Student: The target is a DUF961 domain-containing protein from Fusobacterium.

Target sequence: MKITELKFELGQFGKRMNLVGVEPYYTYEAGKKTDKIGGYKYTTVLMDRDYEKIDIKIEGNRLIEEQEKYDIPVKFNGLEVSFYQDFTTKNLYLKATAKNLEILK

Starting minibinder: GRHRSLAELARRIREFARRRGYSVRDEPTPFPPEQLVILLVGNLVVVLFREPGRRPAMVLLAYDPESDGRVVSREDREEIADIVYN

Backbone model:
């Protein structure tokens, strides 16, 4: 099987997710990182999975205003989790992307 | 838990799955067994994964639409996750 083609079930991450960080990620052109922001990486704690942290990338504008500290219950729409393999090292890494997020109250 | 070797986690998952009557097979991978172990439990692909740098273990689950193996229930799927996270 091709490991990078697996689409993982999301229920295994539990129901509760808390946003704990936001930082930009940059686009690449011809294999080189640019200074153009492609979107934002949302570091999120899986509250029901031993507080495992995952980084979820959302393309486009920043969705959560910059803050000194984050601890915000959130829900991600269109969340997809899969593997990607680094071209150079051949190491396997987890890739998580979403369409957007919503703050939960 | 998550600090057990992937081999030990796989052993526990095989034991659970066999008690529940599922077929269990290892799927070969080109990655070191310390980094990646794949088990086929009925129609469920169970991926045990550890990022480089001795990070805690993670379990990732996918249903294989090509499999004619027994359907793994949501409850049994959650028990498999509990083996890793508890």
């Amino acid at each position: 099987m091709k490991i990078t083609e697996l689409k993982f079930e999301l229920g295994q991450f539990g129901k509760r997710m808390n946003l704990v960080g936001v930082e930009p990620y940059y686009t690449y052109e011809a294999g080189k990182k640019t200074d153009k922001i492609g979107g934002y990486k949302y570091t999120t704690v899986l509250m029901d999975r031993d507080y495992e942290k995952i980084d979820i990338k959302i393309e486009g504008n920043r969705l959560i205003e910059e803050q000194e500290k984050y601890d915000i219950p959130v829900k991600f729409n269109g969340l997809e989790v899969s593997f990607y393999q680094d071209f150079t090292t051949k190491n396997l890494y987890l890739k998580a992307t979403a369409k957007n997020l919503e703050i939960l109250k | 838990g998550r600090h057990r070797s992937l081999a030990e986690l796989a052993r526990r998952i095989r034991e659970f799955a066999r008690r529940r009557g599922y077929s269990v097979r290892d799927e070969p991978t080109p990655f070191p067994p310390e980094q990646l172990v794949i088990l086929l439990v009925g129609n469920l692909v169970v991926v045990l994964f550890r990022e480089p740098g001795r990070r805690p273990a993670m379990v990732l689950l996918a249903y294989d639409p090509e499999s004619d193996g027994r359907v793994v229930s949501r409850e049994d799927r959650e028990e498999i996750a509990d083996i890793v996270y508890n």

All structures and outcomes here are computed predictions, with no experiment to confirm them.

Is the variant with L36->A and E78->S a stronger binder than the starting design, our first reference?

Tutor: No, it is predicted to be weaker. The binder's strand residue L36 rests against target I3 and L92, whereas alanine only grazes L92. Helix position 78 loses a faint contact with target Q12. Lost hydrophobic packing seems the likelier cause, though the changes come together.

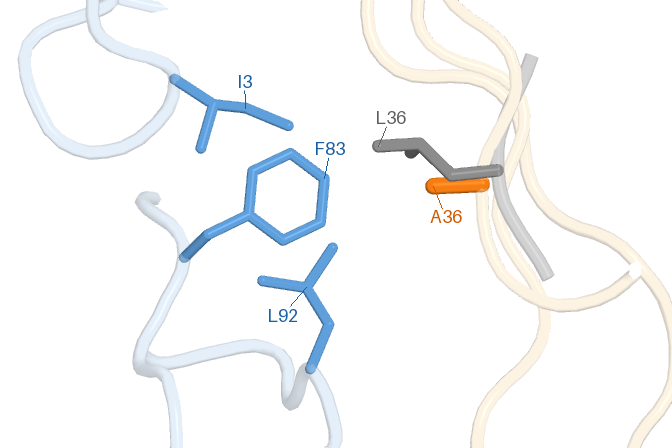
L36->A beside target I3, F83 and L92, with the old side chain gray, the new one orange and target residues blue. Here and below, any dashes link polar atoms that lie close in one sampled model; the text goes by what most predictions agree on, which may be fewer bonds.

Student: How does E27->A with V45->A look for binding?

Tutor: Unremarkable, with predicted binding about unchanged, so the reference stays. Both binder residues lean on target M1, and the alanines largely let go. That contact may matter little, or new packing elsewhere, including binder I38 against M1, may compensate.

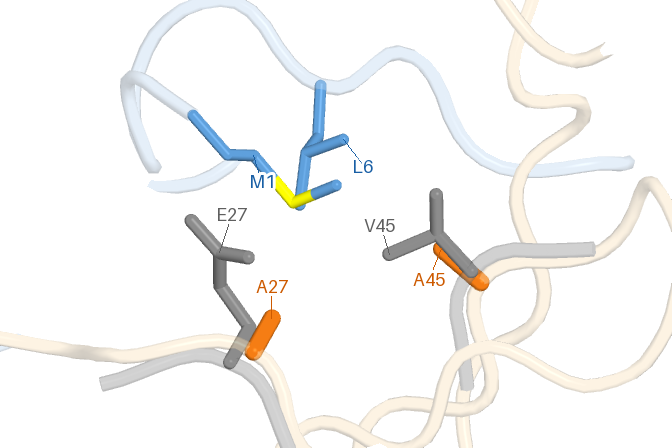
V45->A and E27->A near target M1 and L6.

Student: What verdict would you give A81->D?

Tutor: Neutral; modelled binding is essentially flat, and the change is dropped. This helix position trades a glancing contact with target Q12 for a salt bridge to target R49. The charge pair may only repay the cost of shedding water.

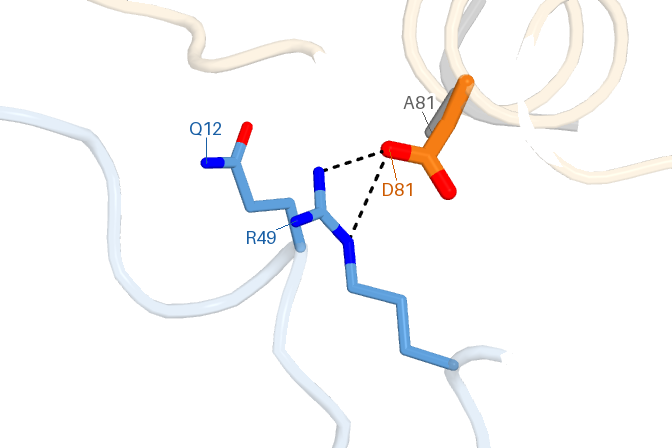
A81->D with target Q12 and R49.

Student: Quick sanity check on F31->Y with F49->Y: gain, loss, or wash?

Tutor: A predicted gain, making this the reference. Both rings keep their packing against target L92, and position 49 against F83 too. Binder Y31, in a loop, adds a hydrogen bond to target Q85, while strand residue Y49 adds one to the L92 backbone. Tyrosine plausibly suits a greasy patch with polar groups alongside, but neither change can be credited alone.

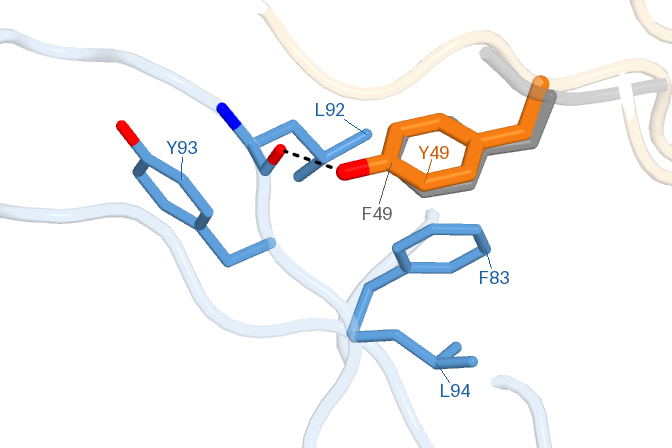
F49->Y among target F83, L92, Y93 and L94.

Student: Suppose someone swaps in A62->M. Would that be an upgrade?

Tutor: No, a predicted downgrade. The strand alanine sits against target F8. Methionine also reaches target L6, but the binder loses hydrogen bonds to the target backbone at M1 and R49. The extra bulk may disturb the surrounding fit.

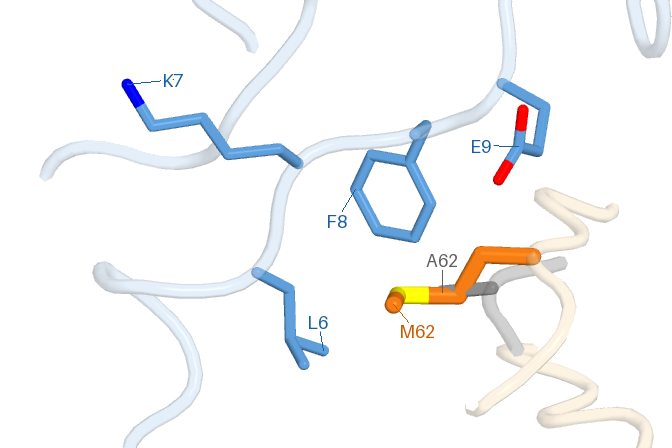
A62->M beside target L6 through E9.

Student: Is the variant with I38->V and V59->L stronger than the reference?

Tutor: Yes, stronger in the prediction, and it becomes the reference. The contacts at these strand positions don't explain why: 38 still only brushes target I3, and 59 exchanges a backbone hydrogen bond to target R49 for a light touch on Q12. New packing elsewhere, such as binder L36 against target F83, might contribute.

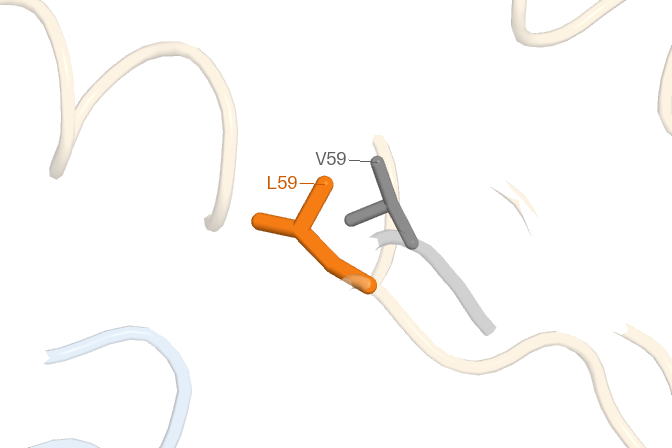
V59->L, with no target residue close enough to draw.

Student: How does L60->G with A62->H look?

Tutor: Poor; predicted binding deteriorates. The binder's strand residue L60 nestles among target F8, F13, F83 and L94, and glycine has no side chain to fill that space. The binder shifts, with H62 meeting target M1 instead of F8. Both the emptied pocket and the bulk at 62 could hurt.

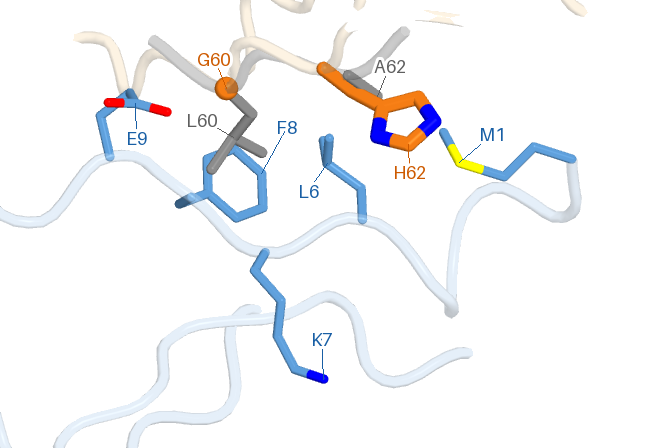
L60->G and A62->H near target M1 and L6 through E9, with the old binder laid onto the new pose.

Student: Your verdict on E51->Q with L61->A?

Tutor: Unfavourable; computed binding goes down. Binder loop residue Q51 keeps its contact with target Y93 and adds a hydrogen bond to the L94 backbone. However, the binder repositions, and residue 61 loses its backbone pairing with target E9, moving from L10 and Q12 to L6 and F8. Leucine may help keep this strand aligned.

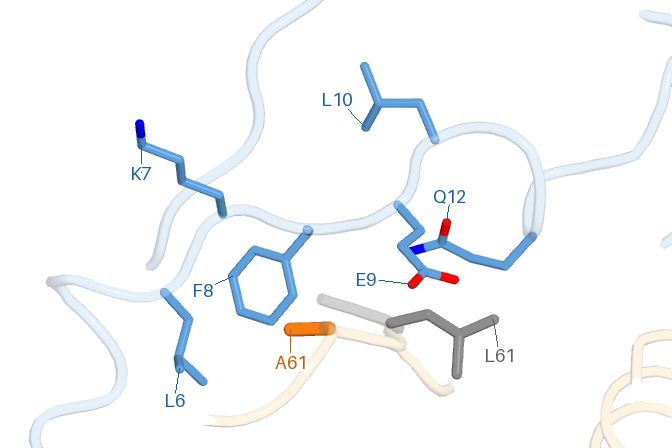
L61->A along target L6 through L10 and Q12.

Student: Quick check on L60->M: gain, loss, or wash?

Tutor: A predicted loss. Methionine retains target F8, F83 and L94 but gives up F13. Branched leucine probably fits this aromatic pocket better than a flexible, unbranched chain.

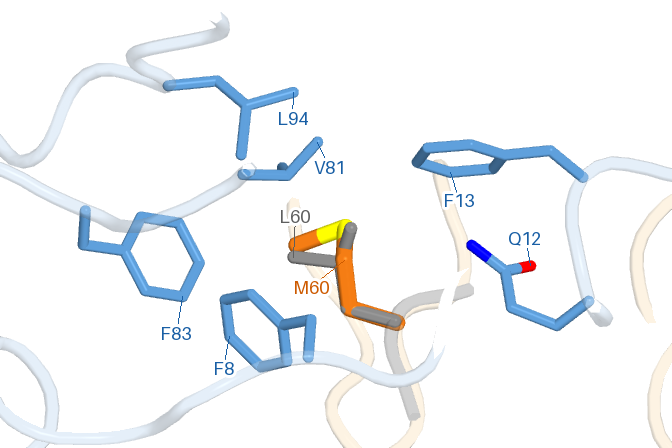
L60->M among target F8, F13, F83 and L94.

Student: Suppose L44->K goes in. Is that an upgrade?

Tutor: Yes, a predicted upgrade, and the new reference. The strand leucine hardly reaches target L10, whereas lysine lies against target E9 and forms a salt bridge. Hydrogen bonds to target Q12, R49 and Q85 also return elsewhere. A complementary charge seems to put an underused position to work.

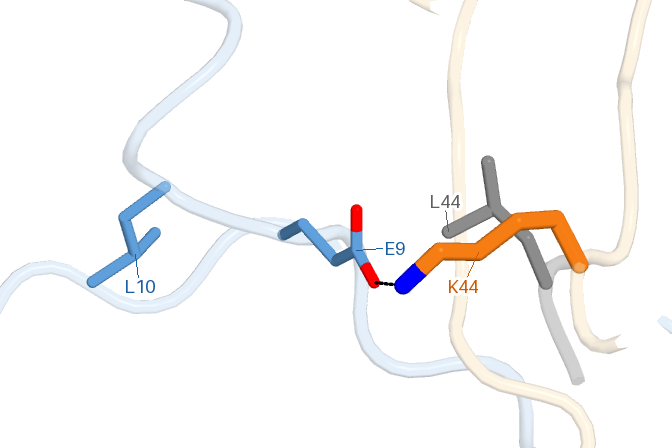
L44->K beside target E9 and L10.

Student: Is the variant with V47->I and Y49->F a stronger binder?

Tutor: No, it is predicted to be much weaker. Binder strand position 47 still meets target F8 and F83. Phenylalanine at 49 adds packing with target Y93 and L94 but loses the hydrogen bond to the L92 backbone. That suggests the hydroxyl matters, although crowding by isoleucine could also contribute.

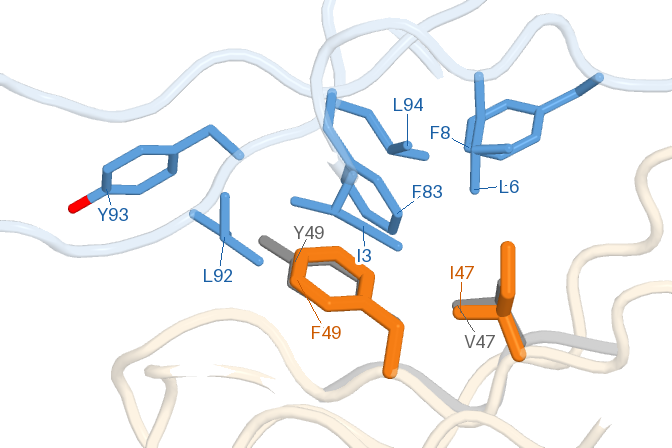
Y49->F and V47->I near target F8, F83 and L92 through L94.

Student: How does A62->P look for binding?

Tutor: Very poor; modelled binding deteriorates sharply. Proline keeps target F8 and adds E9, but binder R2 loses its salt bridge to target E52, and binder Y31 its hydrogen bond to Q85. Proline restricts the backbone and lacks an amide hydrogen, so it may distort the strand.

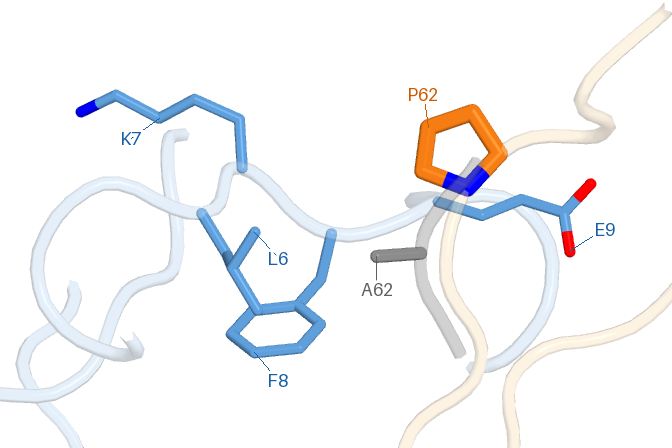
A62->P beside target L6 through E9.

Student: What verdict would you give A57->I with L60->M?

Tutor: Unfavourable; predicted binding falls steeply. Binder loop position 57 skims target E52 either way, while M60 loses target F83 this time. Poor pocket fit is again plausible, though the share due to position 57 is unknown.

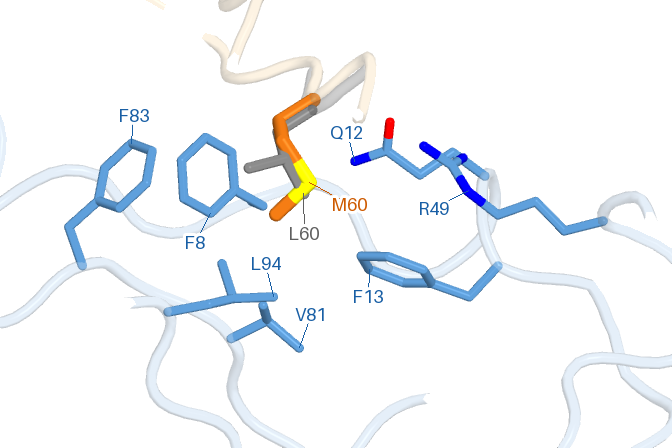
L60->M with target F8, F13, F83 and L94.

Student: And A57->I with L61->A: gain, loss, or wash?

Tutor: A loss, as modelled. Binder I57 now presses against target E52, but position 61 loses its hydrogen bonds to target E9 and Q12 and moves to L6 and F8. Both variants carrying L61->A shift the pose, which supports an aligning role for leucine.

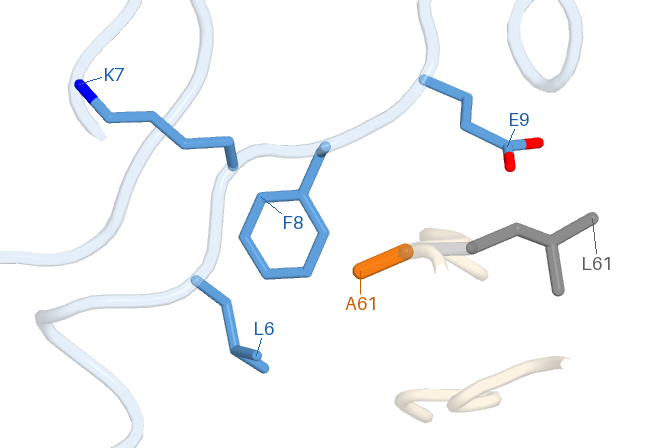
L61->A near target L6 through E9, with the old binder laid onto the new pose.

Student: Suppose someone combines E51->Q and A62->P. An upgrade?

Tutor: No, a large predicted downgrade. Binder Q51 again adds a hydrogen bond to the target's L94 backbone, while position 62 leaves target F8 for E9. Proline is the likely culprit, given its effect alone.

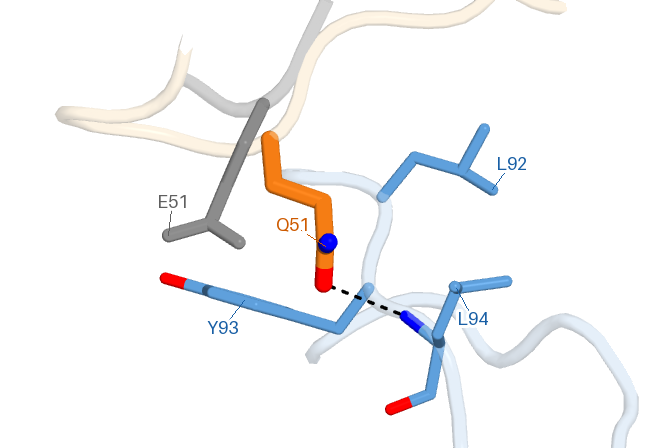
E51->Q beside target L92, Y93 and L94.

Student: Is the variant with L60->M and A62->P stronger than the reference?

Tutor: No, far weaker by prediction. Binder M60 gains a backbone hydrogen bond to target Q12 but loses F13 and L94, and position 62 moves from target F8 to L6. Each change is unfavourable alone, and neither appears to rescue the other.

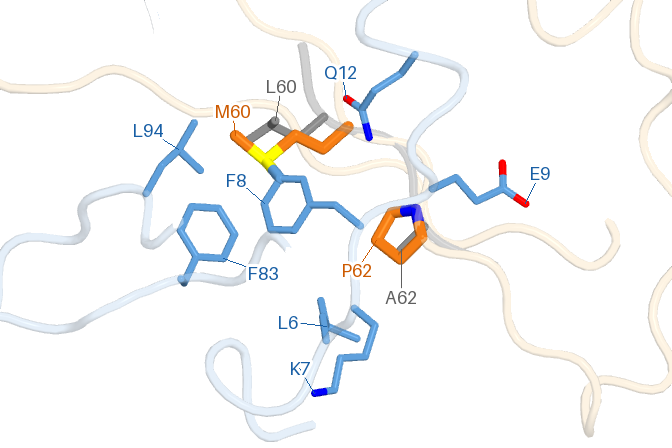
L60->M and A62->P near target L6, F8, Q12, F83 and L94.

Student: How does L60->M with L61->M look?

Tutor: Poor; expected binding drops greatly. Binder M61 preserves the backbone hydrogen bonds to target E9 and Q12 but stops packing against Q12, and M60 loses target F13. Backbone pairing apparently cannot substitute for side-chain fit.

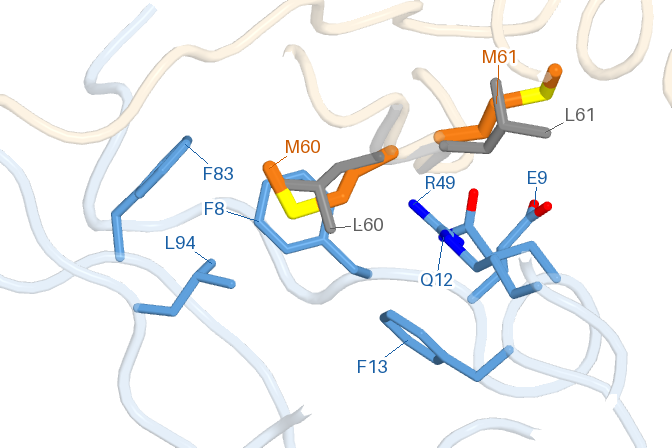
L60->M and L61->M among target F8, E9, Q12, F13, F83 and L94.

Student: Which design comes out best overall?

Tutor: The one carrying F31->Y, I38->V, L44->K, F49->Y and V59->L. It is predicted to bind far better than the start, with a confidently modelled interface.

Final sequence: GRHRSLAELARRIREFARRRGYSVRDEPTPYPPEQLVVLLVGNKVVVLYREPGRRPAMLLLAYDPESDGRVVSREDREEIADIVYN

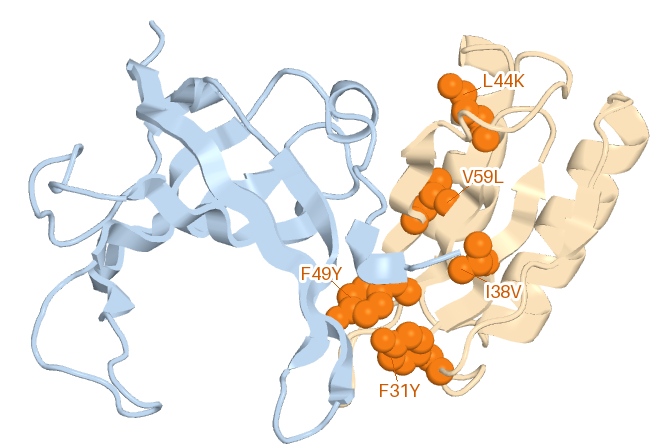
The final complex, with the target pale blue, the binder pale orange and side chains that differ from the start as orange spheres.

Student: So what does this target want from a binder?

Tutor: The predictions favour a binder strand with leucine at 60 filling the target's F8, F13, F83 and L94 pocket, leucine at 61 pairing its backbone with target E9, and a small alanine at 62 against F8. Nearby, they favour keeping the binder's hydrophobic L36 and V47, with tyrosines at 31 and 49 that pack while hydrogen bonding to target Q85 and L92. The evidence for those four, and for 61, comes from paired changes. Lysine at 44, facing target E9, helps on its own.

They disfavour methionine or glycine at 60, alanine at 61, and bulk or proline at 62. An added contact is not enough in itself: the salt bridge from binder position 81 brings no predicted benefit, and the extra hydrogen bond from 51 does not offset a disturbed strand.